The target was a CENP-V/GFA domain-containing protein from Pseudomonadota.

Target sequence: MLYQGSCHCGAIAFEAEADAPITEVTSCNCSICRRKGSLLWFVPRAKLTLKTPESAMSTYTFRTHKIEHKFCATCGVSPLAFATAPDGTPMAAVNVRCLPDVELNGLKVNEFDGKSL

Starting nanobody, numbered sequentially along the chain: QVQLQESGGGLVQPGGSLRLSCAASGFTFKSYVMSWVRQAPEKGLEWVSTIGVVESTTYYKDSVKGRFTVSRDNAKNTLYLQMNSLKPEDAAQYYCARAIGWFGSPDEEDFDLRGQGTQVTVSS

Backbone model:
């Protein structure tokens, strides 16, 4: 199943492959995530295809600098973050609020306590 | 008081199986990414497996893929590691830990907490 995603203005656009419809997401309460309100779905970078130049994404990092939070400098929306899984796999955290085909009201939201760590 | 208590270790022959348990208390277990790590004599901690807050989100060290299965029961605040086809190189003290970040990390510095561990011994 192929999901289309973008920021609001379209300067960041991508496709993400899923093995099944997205039904569960993660909500992180850490300092940046509580501000962004992102609903995160984690996929390998190999399943993500950018449709716009990577240079169109602005990057923010903090603390350990292991997570690259990508955002659009024009409209302010943050559709993606990049990180590495413990097995070395390049990963993307996709904000499903940026995927129009995902029905937000039907999602199971799992709380992750990033603030206490 | 945050506590993690590992159990289920023992002596097993090569090819055998063990199921480790980690009982958690003092924190909201379901909201934490959890990892199994192990330590053999004279070696540092080695990351083995991680399970996310979404239970199907699992990661394994390459050498244990297909043999080990991590799972969790949030109603019982318990983390599990099913270990099949055990090899002598799997012999170690096994610890569960709260992982740091969305995925956890293989680095020792990124493990938040661990208990006393449980010993797995593999010998013919």
């Amino acid at each position: 199943m192929l999901y289309q995603g973008s920021c609001h203005c379209g300067a960041i656009a991508f496709e993400a492959e899923a093995d099944a419809p997205i039904t569960e997401v993660t909500s992180c309460n850490c300092s940046i995530c509580r501000r962004k309100g992102s609903l995160l779905w984690f996929v390998p970078r190999a399943k993500l295809t950018l449709k716009t130049p990577e240079s169109a994404m602005s990057t923010y990092t903090f603390r350990t600098h292991k997570i690259e939070h990508k955002f659009c400098a024009t409209c302010g929306v943050s559709p993606l973050a990049f990180a590495t899984a413990p097995d070395g796999t390049p990963m993307a955290a996709v904000n499903v609020r940026c995927l129009p085909d995902v029905e937000l009201n039907g999602l199971k939201v799992n709380e992750f306590d990033g603030k206490s760590l | 008081q945050v506590q993690l208590q590992e159990s289920g270790g023992g002596l097993v022959q090569p090819g055998g199986s063990l199921r480790l348990s980690c009982a958690a208390s003092g924190f909201t277990f379901k909201s934490y990414v959890m990892s199994w790590v192990r330590q053999a004599p004279e070696k540092g901690l080695e990351w083995v497996s991680t399970i996310g807050v979404v239970e199907s989100t699992t990661y394994y060290k390459d050498s244990v893929k297909g043999r080990f299965t991590v799972s969790r029961d949030n109603a019982k605040n318990t983390l599990y590691l099913q270990m099949n086809s055990l090899k002598p190189e799997d012999a170690a003290q096994y610890y569960c830990a709260r992982a740091i970040g969305w995925f956890g990390s293989p680095d020792e510095e990124d493990f938040d907490l661990r208990g006393q561990g449980t010993q797995v011994t593999v010998s013919s």

All structures and binding outcomes described here were computed predictions of the interface and its quality, and none was tested by experiment.

## Mutant 1: position 32

The replacement Tyr32 to His altered a CDR1 residue that lay against target Asp113 and Leu117 and hydrogen-bonded to the aspartate. With it, the binder was predicted to bind more tightly than the starting design, and it became the current lead. Histidine kept both neighbours but lost the hydrogen bond, while binder Ser31 gained contact with target Phe112. The smaller ring may have let the loop settle better.

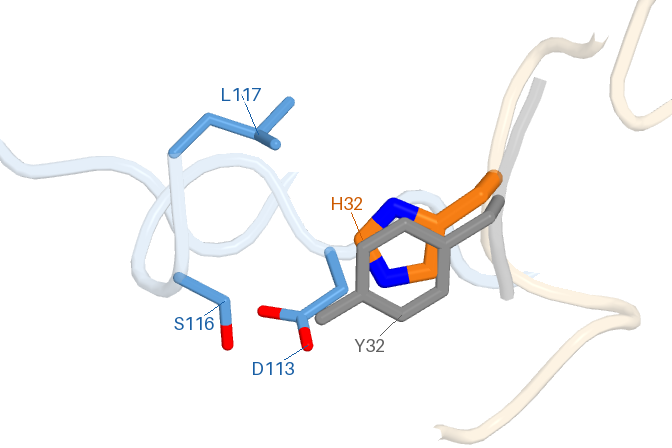
Tyr32 to His, with the old side chain in gray, the new in orange, and target Asp113, Ser116 and Leu117 in blue. Each close-up shows one of several predicted models, with close polar atoms joined by dashes; the description keeps to bonds found in a majority of the models.

## Mutant 2: position 30

Lys30 to Arg changed a CDR1 residue that only grazed target Glu111. The predicted association was on par with that of the current lead, which was retained. Arginine remained equally peripheral and preserved the charge.

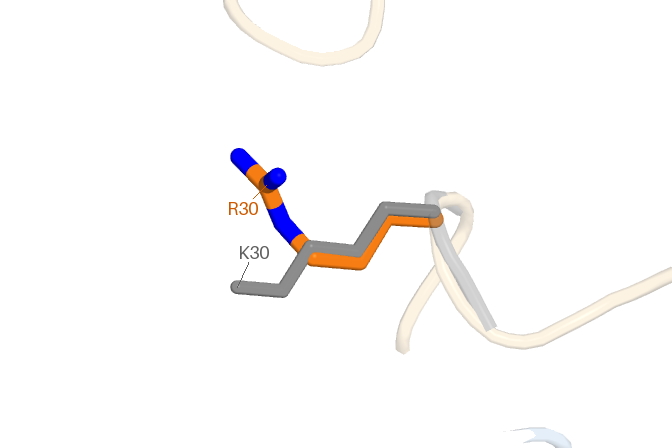
Lys30 to Arg, with no target residue near enough to draw.

## Mutant 3: position 102

Trp102 to Leu affected a CDR3 residue seated in a largely hydrophobic target pocket that included Leu40, Phe42, Ile67 and Phe112. Set against the current lead, this mutant was a weaker predicted binder and was dropped. Leucine reached only the two phenylalanines, suggesting that it was too small for the pocket.

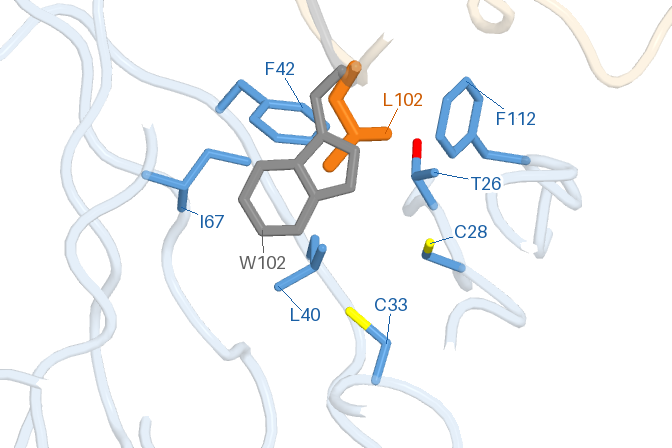
Trp102 to Leu among target residues including Leu40, Phe42, Ile67 and Phe112.

## Mutant 4: position 54

Val54 to Asp introduced a charge where CDR2 rested on target Glu24. All told, the mutant was predicted to bind no differently, and valine stayed. Aspartate made only marginal contact with target Glu24 and Asn110, and binder Val53 lost contacts too, so this edge seemed tolerant.

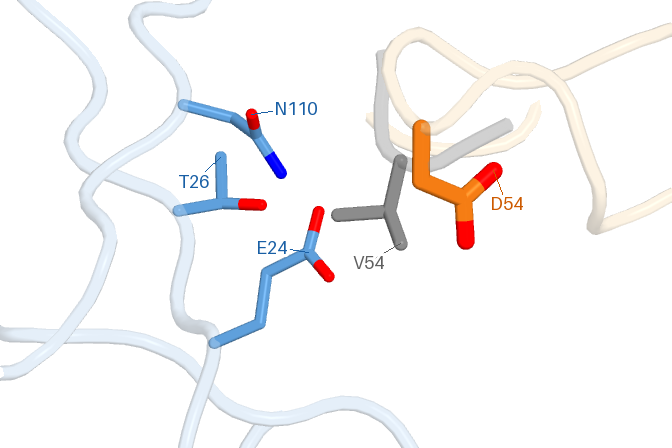
Val54 to Asp near target Glu24, Thr26 and Asn110.

## Mutant 5: positions 57 and 105

Thr57 to Leu in CDR2 was combined with Ser105 to Gly in CDR3. The threonine had no persistent target contact, and the serine brushed target Lys66 and Pro86. With both replacements, the binder appeared in the model to bind more tightly, and it became the current lead. Leu57 met target Phe42, while Gly105 only skimmed Pro86. The added hydrophobic contact was a plausible cause, but neither replacement was examined alone.

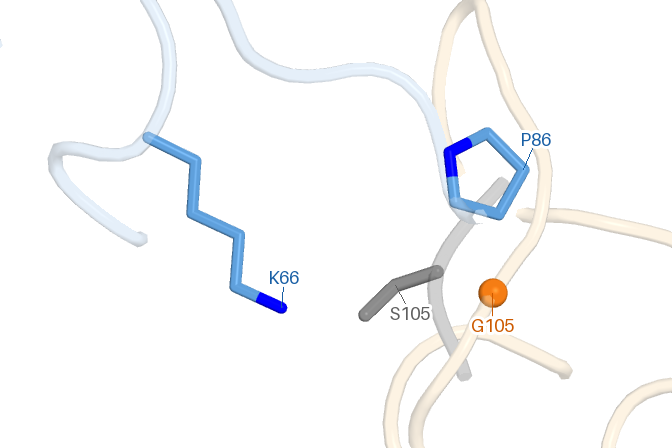
Ser105 to Gly near target Lys66 and Pro86.

## Mutant 6: position 102

Trp102 to Gly removed the side chain that occupied the target's hydrophobic pocket. The computed association was disfavored relative to the current lead, so tryptophan was kept. Glycine scarcely reached target Phe112 and Leu117, presumably leaving the pocket empty, and binder Phe103 also lost contacts.

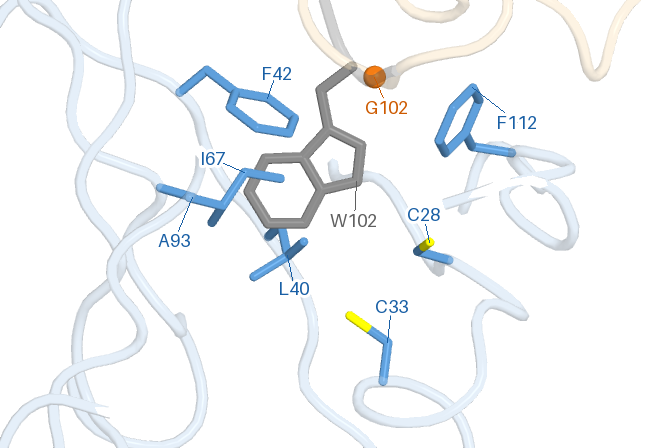
Trp102 to Gly, with target residues including Leu40, Phe42, Ile67 and Phe112.

## Mutant 7: position 98

Arg98 to Gln neutralized a residue at the base of CDR3 that lightly touched target Leu117. Compared with the current lead, the mutant was modelled as a weaker binder and was set aside. Glutamine pressed against Leu117, but binder Ile100 lost that contact. This exchange did not clearly explain the result, and arginine may have supported the loop's shape.

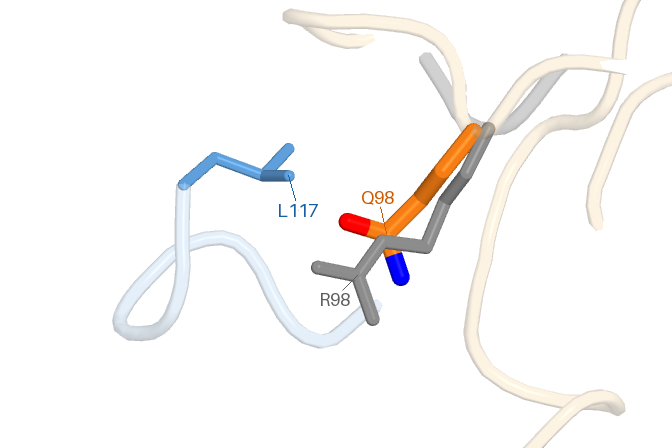
Arg98 to Gln beside target Leu117.

## Mutant 8: position 102

Trp102 to Val put a short, branched side chain in place of the ring that spanned the target pocket. Overall, the mutant was expected to bind more weakly and was not kept. Like leucine, valine contacted only target Phe42 and Phe112, implying that hydrophobicity could not make up for lost size.

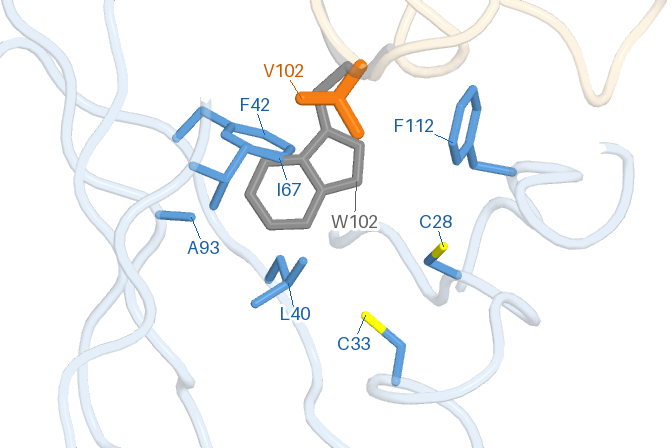
Trp102 to Val amid target residues including Leu40, Phe42, Ile67 and Phe112.

## Mutant 9: position 100

Ile100 to Leu reshaped a CDR3 side chain lying against target Leu117. With leucine, the binder was predicted to bind just as tightly, and the current lead stood. The new residue only grazed target Ser116 and Leu117, suggesting that close packing here mattered little.

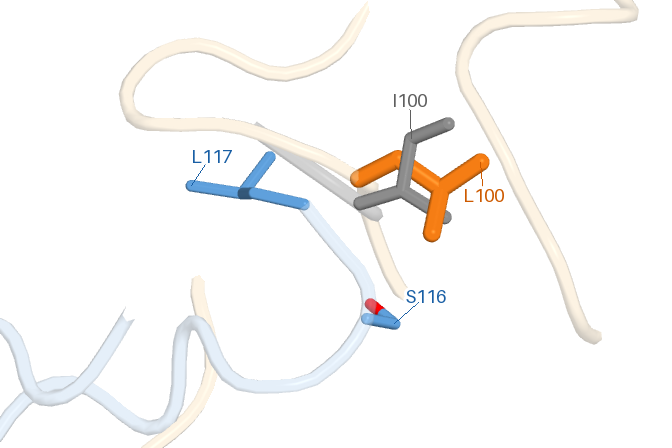
Ile100 to Leu near target Ser116 and Leu117.

## Mutant 10: position 106

Pro106 to Ser altered a CDR3 residue that rested on target Pro86. The predicted association was favored over that of the current lead, and serine was carried forward. It kept the Pro86 contact, while in CDR1 His32 formed a hydrogen bond to target Asp113 and Ser31 packed against target Phe112 and Asp113. Releasing proline's backbone constraint may have allowed the binder to seat differently.

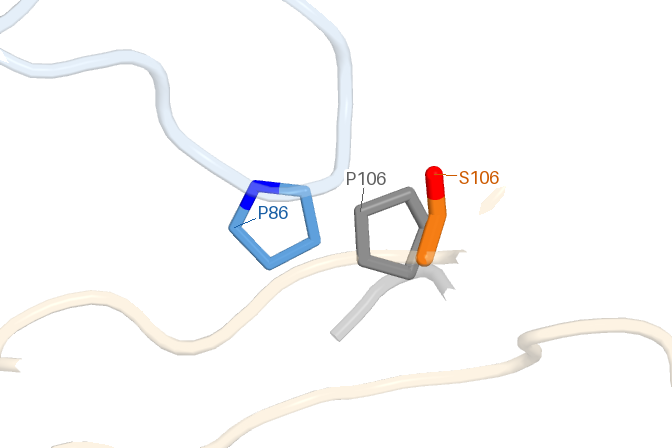
Pro106 to Ser beside target Pro86.

## Mutant 11: position 106

Ser106 to Gly removed the side chain now touching target Pro86. Set against the current lead, this mutant was a weaker predicted binder, so serine remained. Glycine made no lasting contact, and the hydrogen bond from binder His32 to target Asp113 disappeared. Serine perhaps offered a useful balance between proline's rigidity and glycine's freedom.

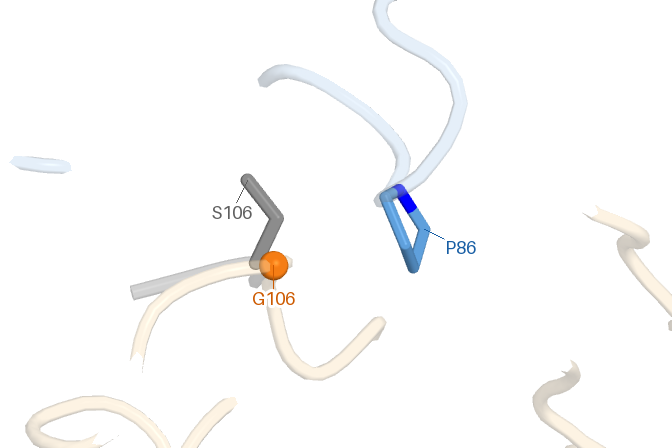
Ser106 to Gly near target Pro86.

## Mutant 12: positions 50 and 105

Thr50 to Met in CDR2 accompanied Gly105 to Leu. The threonine lay against target Pro86, which the glycine only brushed. All told, the mutant was predicted to bind far more weakly and was discarded. Met50 kept the Pro86 contact and Leu105 met target Lys66, but binder His32 lost its hydrogen bond. Added bulk at either position could have shifted the binder.

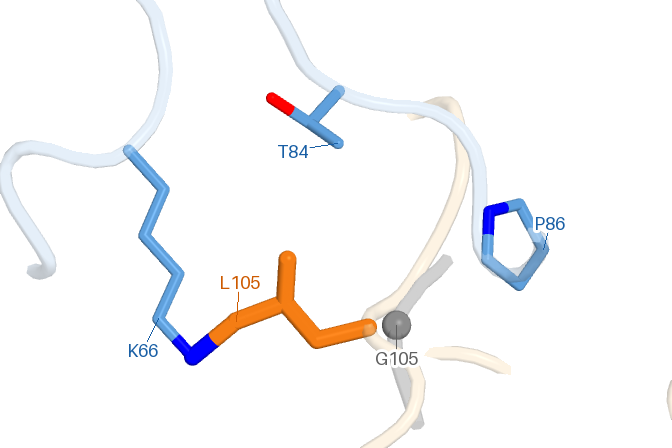
Gly105 to Leu with target Lys66, Thr84 and Pro86.

## Mutant 13: position 54

Val54 to Asp recurred, now in a lead whose valine skirted target Glu24, Thr26 and Asn110. With aspartate, the modelled binder appeared to bind just as tightly, and the current lead was unchanged. The carboxylate lay near the like charge of Glu24, a repulsion that solvent may have screened.

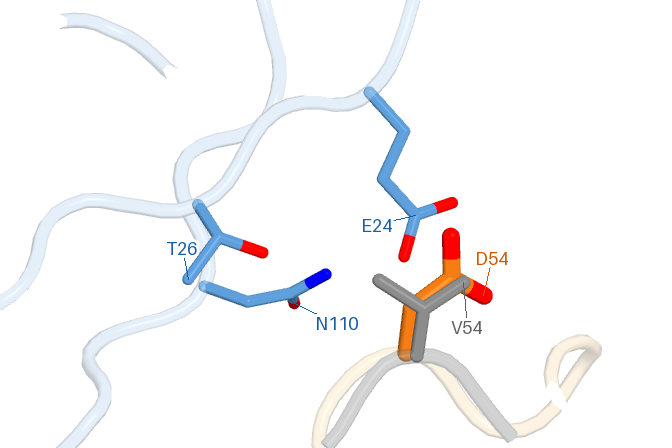
Val54 to Asp alongside target Glu24, Thr26 and Asn110.

## Mutant 14: position 34

Met34 to Phe changed a CDR1 residue with no sustained target contact. The computed association was disfavored relative to the current lead, and methionine was retained. Phenylalanine made no steady contact either, yet binder His32 lost its hydrogen bond and binder Ser106 left target Pro86. The effect was probably indirect, through packing within the nanobody.

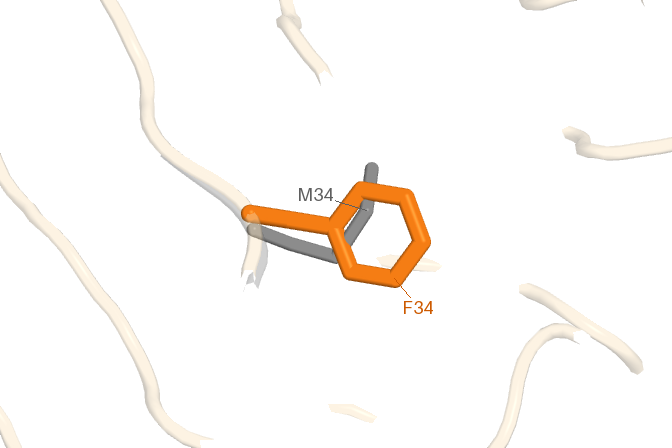
Met34 to Phe, with no target residue close enough to show.

## Mutant 15: positions 103 and 105

Phe103 to Tyr was paired with Gly105 to Glu in CDR3. The phenylalanine sat against target Phe42, Ala83 and Met91, and the glycine grazed target Pro86. Beside the current lead, the mutant was a far weaker predicted binder and was dropped. Tyr103 kept those contacts and added target Ala85, while Glu105 stayed marginal, so the contacts did not explain the loss. A hydroxyl in a nonpolar patch, the new charge or the loss of glycine could each have contributed.

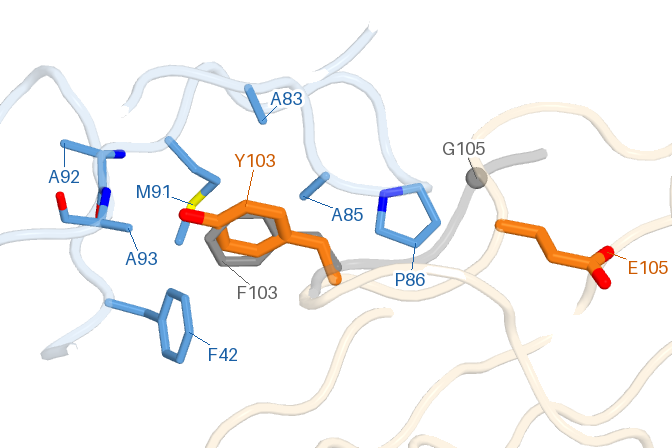
Phe103 to Tyr and Gly105 to Glu, with target residues including Phe42, Ala83, Ala85, Pro86 and Met91.

## Mutant 16: position 57

Leu57 to Tyr placed an aromatic ring where CDR2 met target Phe42. On balance, the mutant was expected to bind no differently, and leucine stayed. Tyrosine preserved the packing and hydrogen-bonded to the Phe42 backbone, a gain possibly offset by the cost of stripping water from its hydroxyl.

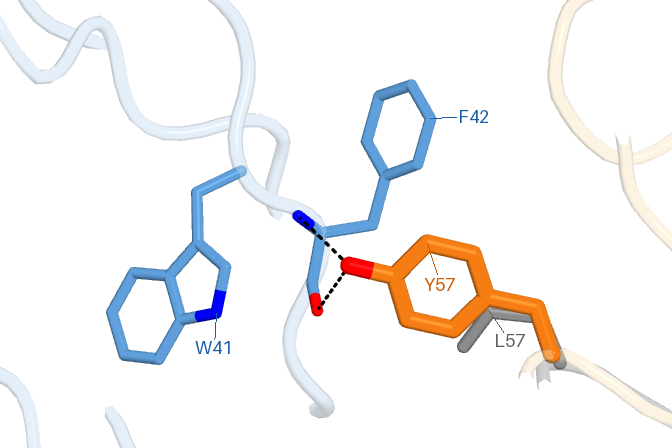
Leu57 to Tyr beside target Trp41 and Phe42.

## Mutant 17: position 99

Ala99 to Trp enlarged a CDR3 residue in faint contact with target Leu117. With tryptophan, the binder was predicted to bind far less tightly, and alanine was kept. The ring scarcely engaged Leu117, while binder His32 lost its hydrogen bond and binder Ser106 its packing. The bulk likely disturbed the arrangement of the loops.

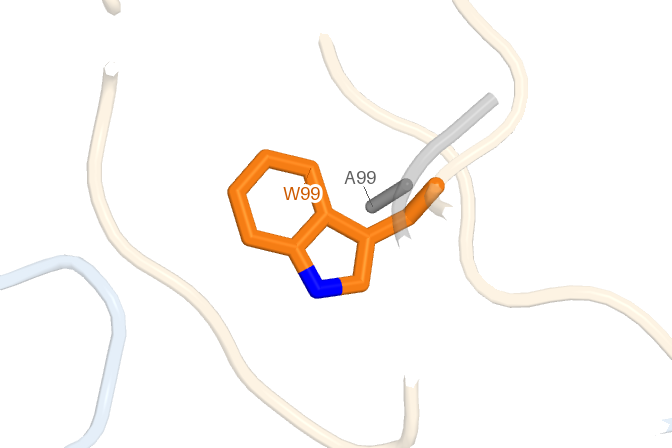
Ala99 to Trp, with no target residue within drawing range.

## The resulting design and the target's preferences

The best design carried Tyr32 to His, Thr57 to Leu, Ser105 to Gly and Pro106 to Ser. It was predicted to bind far better than the starting nanobody, and its interface was modelled with confidence.

Final sequence: QVQLQESGGGLVQPGGSLRLSCAASGFTFKSHVMSWVRQAPEKGLEWVSTIGVVESLTYYKDSVKGRFTVSRDNAKNTLYLQMNSLKPEDAAQYYCARAIGWFGGSDEEDFDLRGQGTQVTVSS

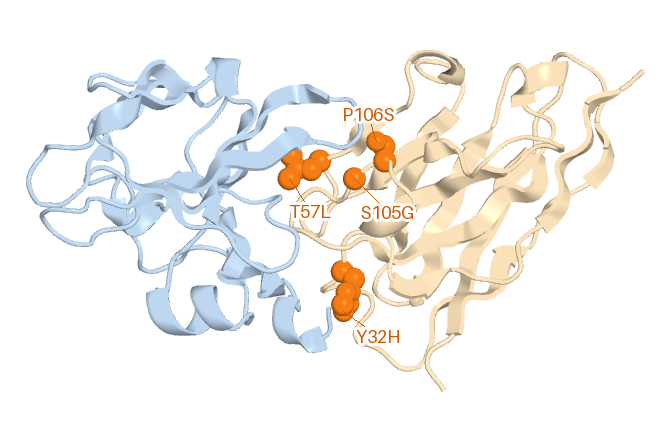
The final complex, with the target in pale blue, the binder in pale orange and the side chains that differ from the start as orange spheres.

The predictions favored a large aromatic anchor at binder position 102, where tryptophan filled the pocket around target Leu40, Phe42, Ile67 and Phe112. Binder Phe103 extended this nonpolar surface to target Ala83 and Met91, and either leucine or tyrosine at position 57 covered target Phe42. Polar contacts flanked this core: binder Ser31 and His32 hydrogen-bonded to target Asp113, with histidine preferred to tyrosine, and binder Glu109 and Asp110 formed salt bridges with target Lys66. Near target Pro86, the favored binder had serine at 106 and glycine at 105, although the glycine's own contribution was never isolated.

The predictions disfavored smaller side chains at 102, added bulk at 34 or 99, glutamine at 98 and glycine at 106, as well as both double mutants that enlarged 105. The replacements at 30, 54 and 100 made little difference. The target thus appeared to favor a well-filled hydrophobic pocket, with the residues that support the binder's loops left undisturbed.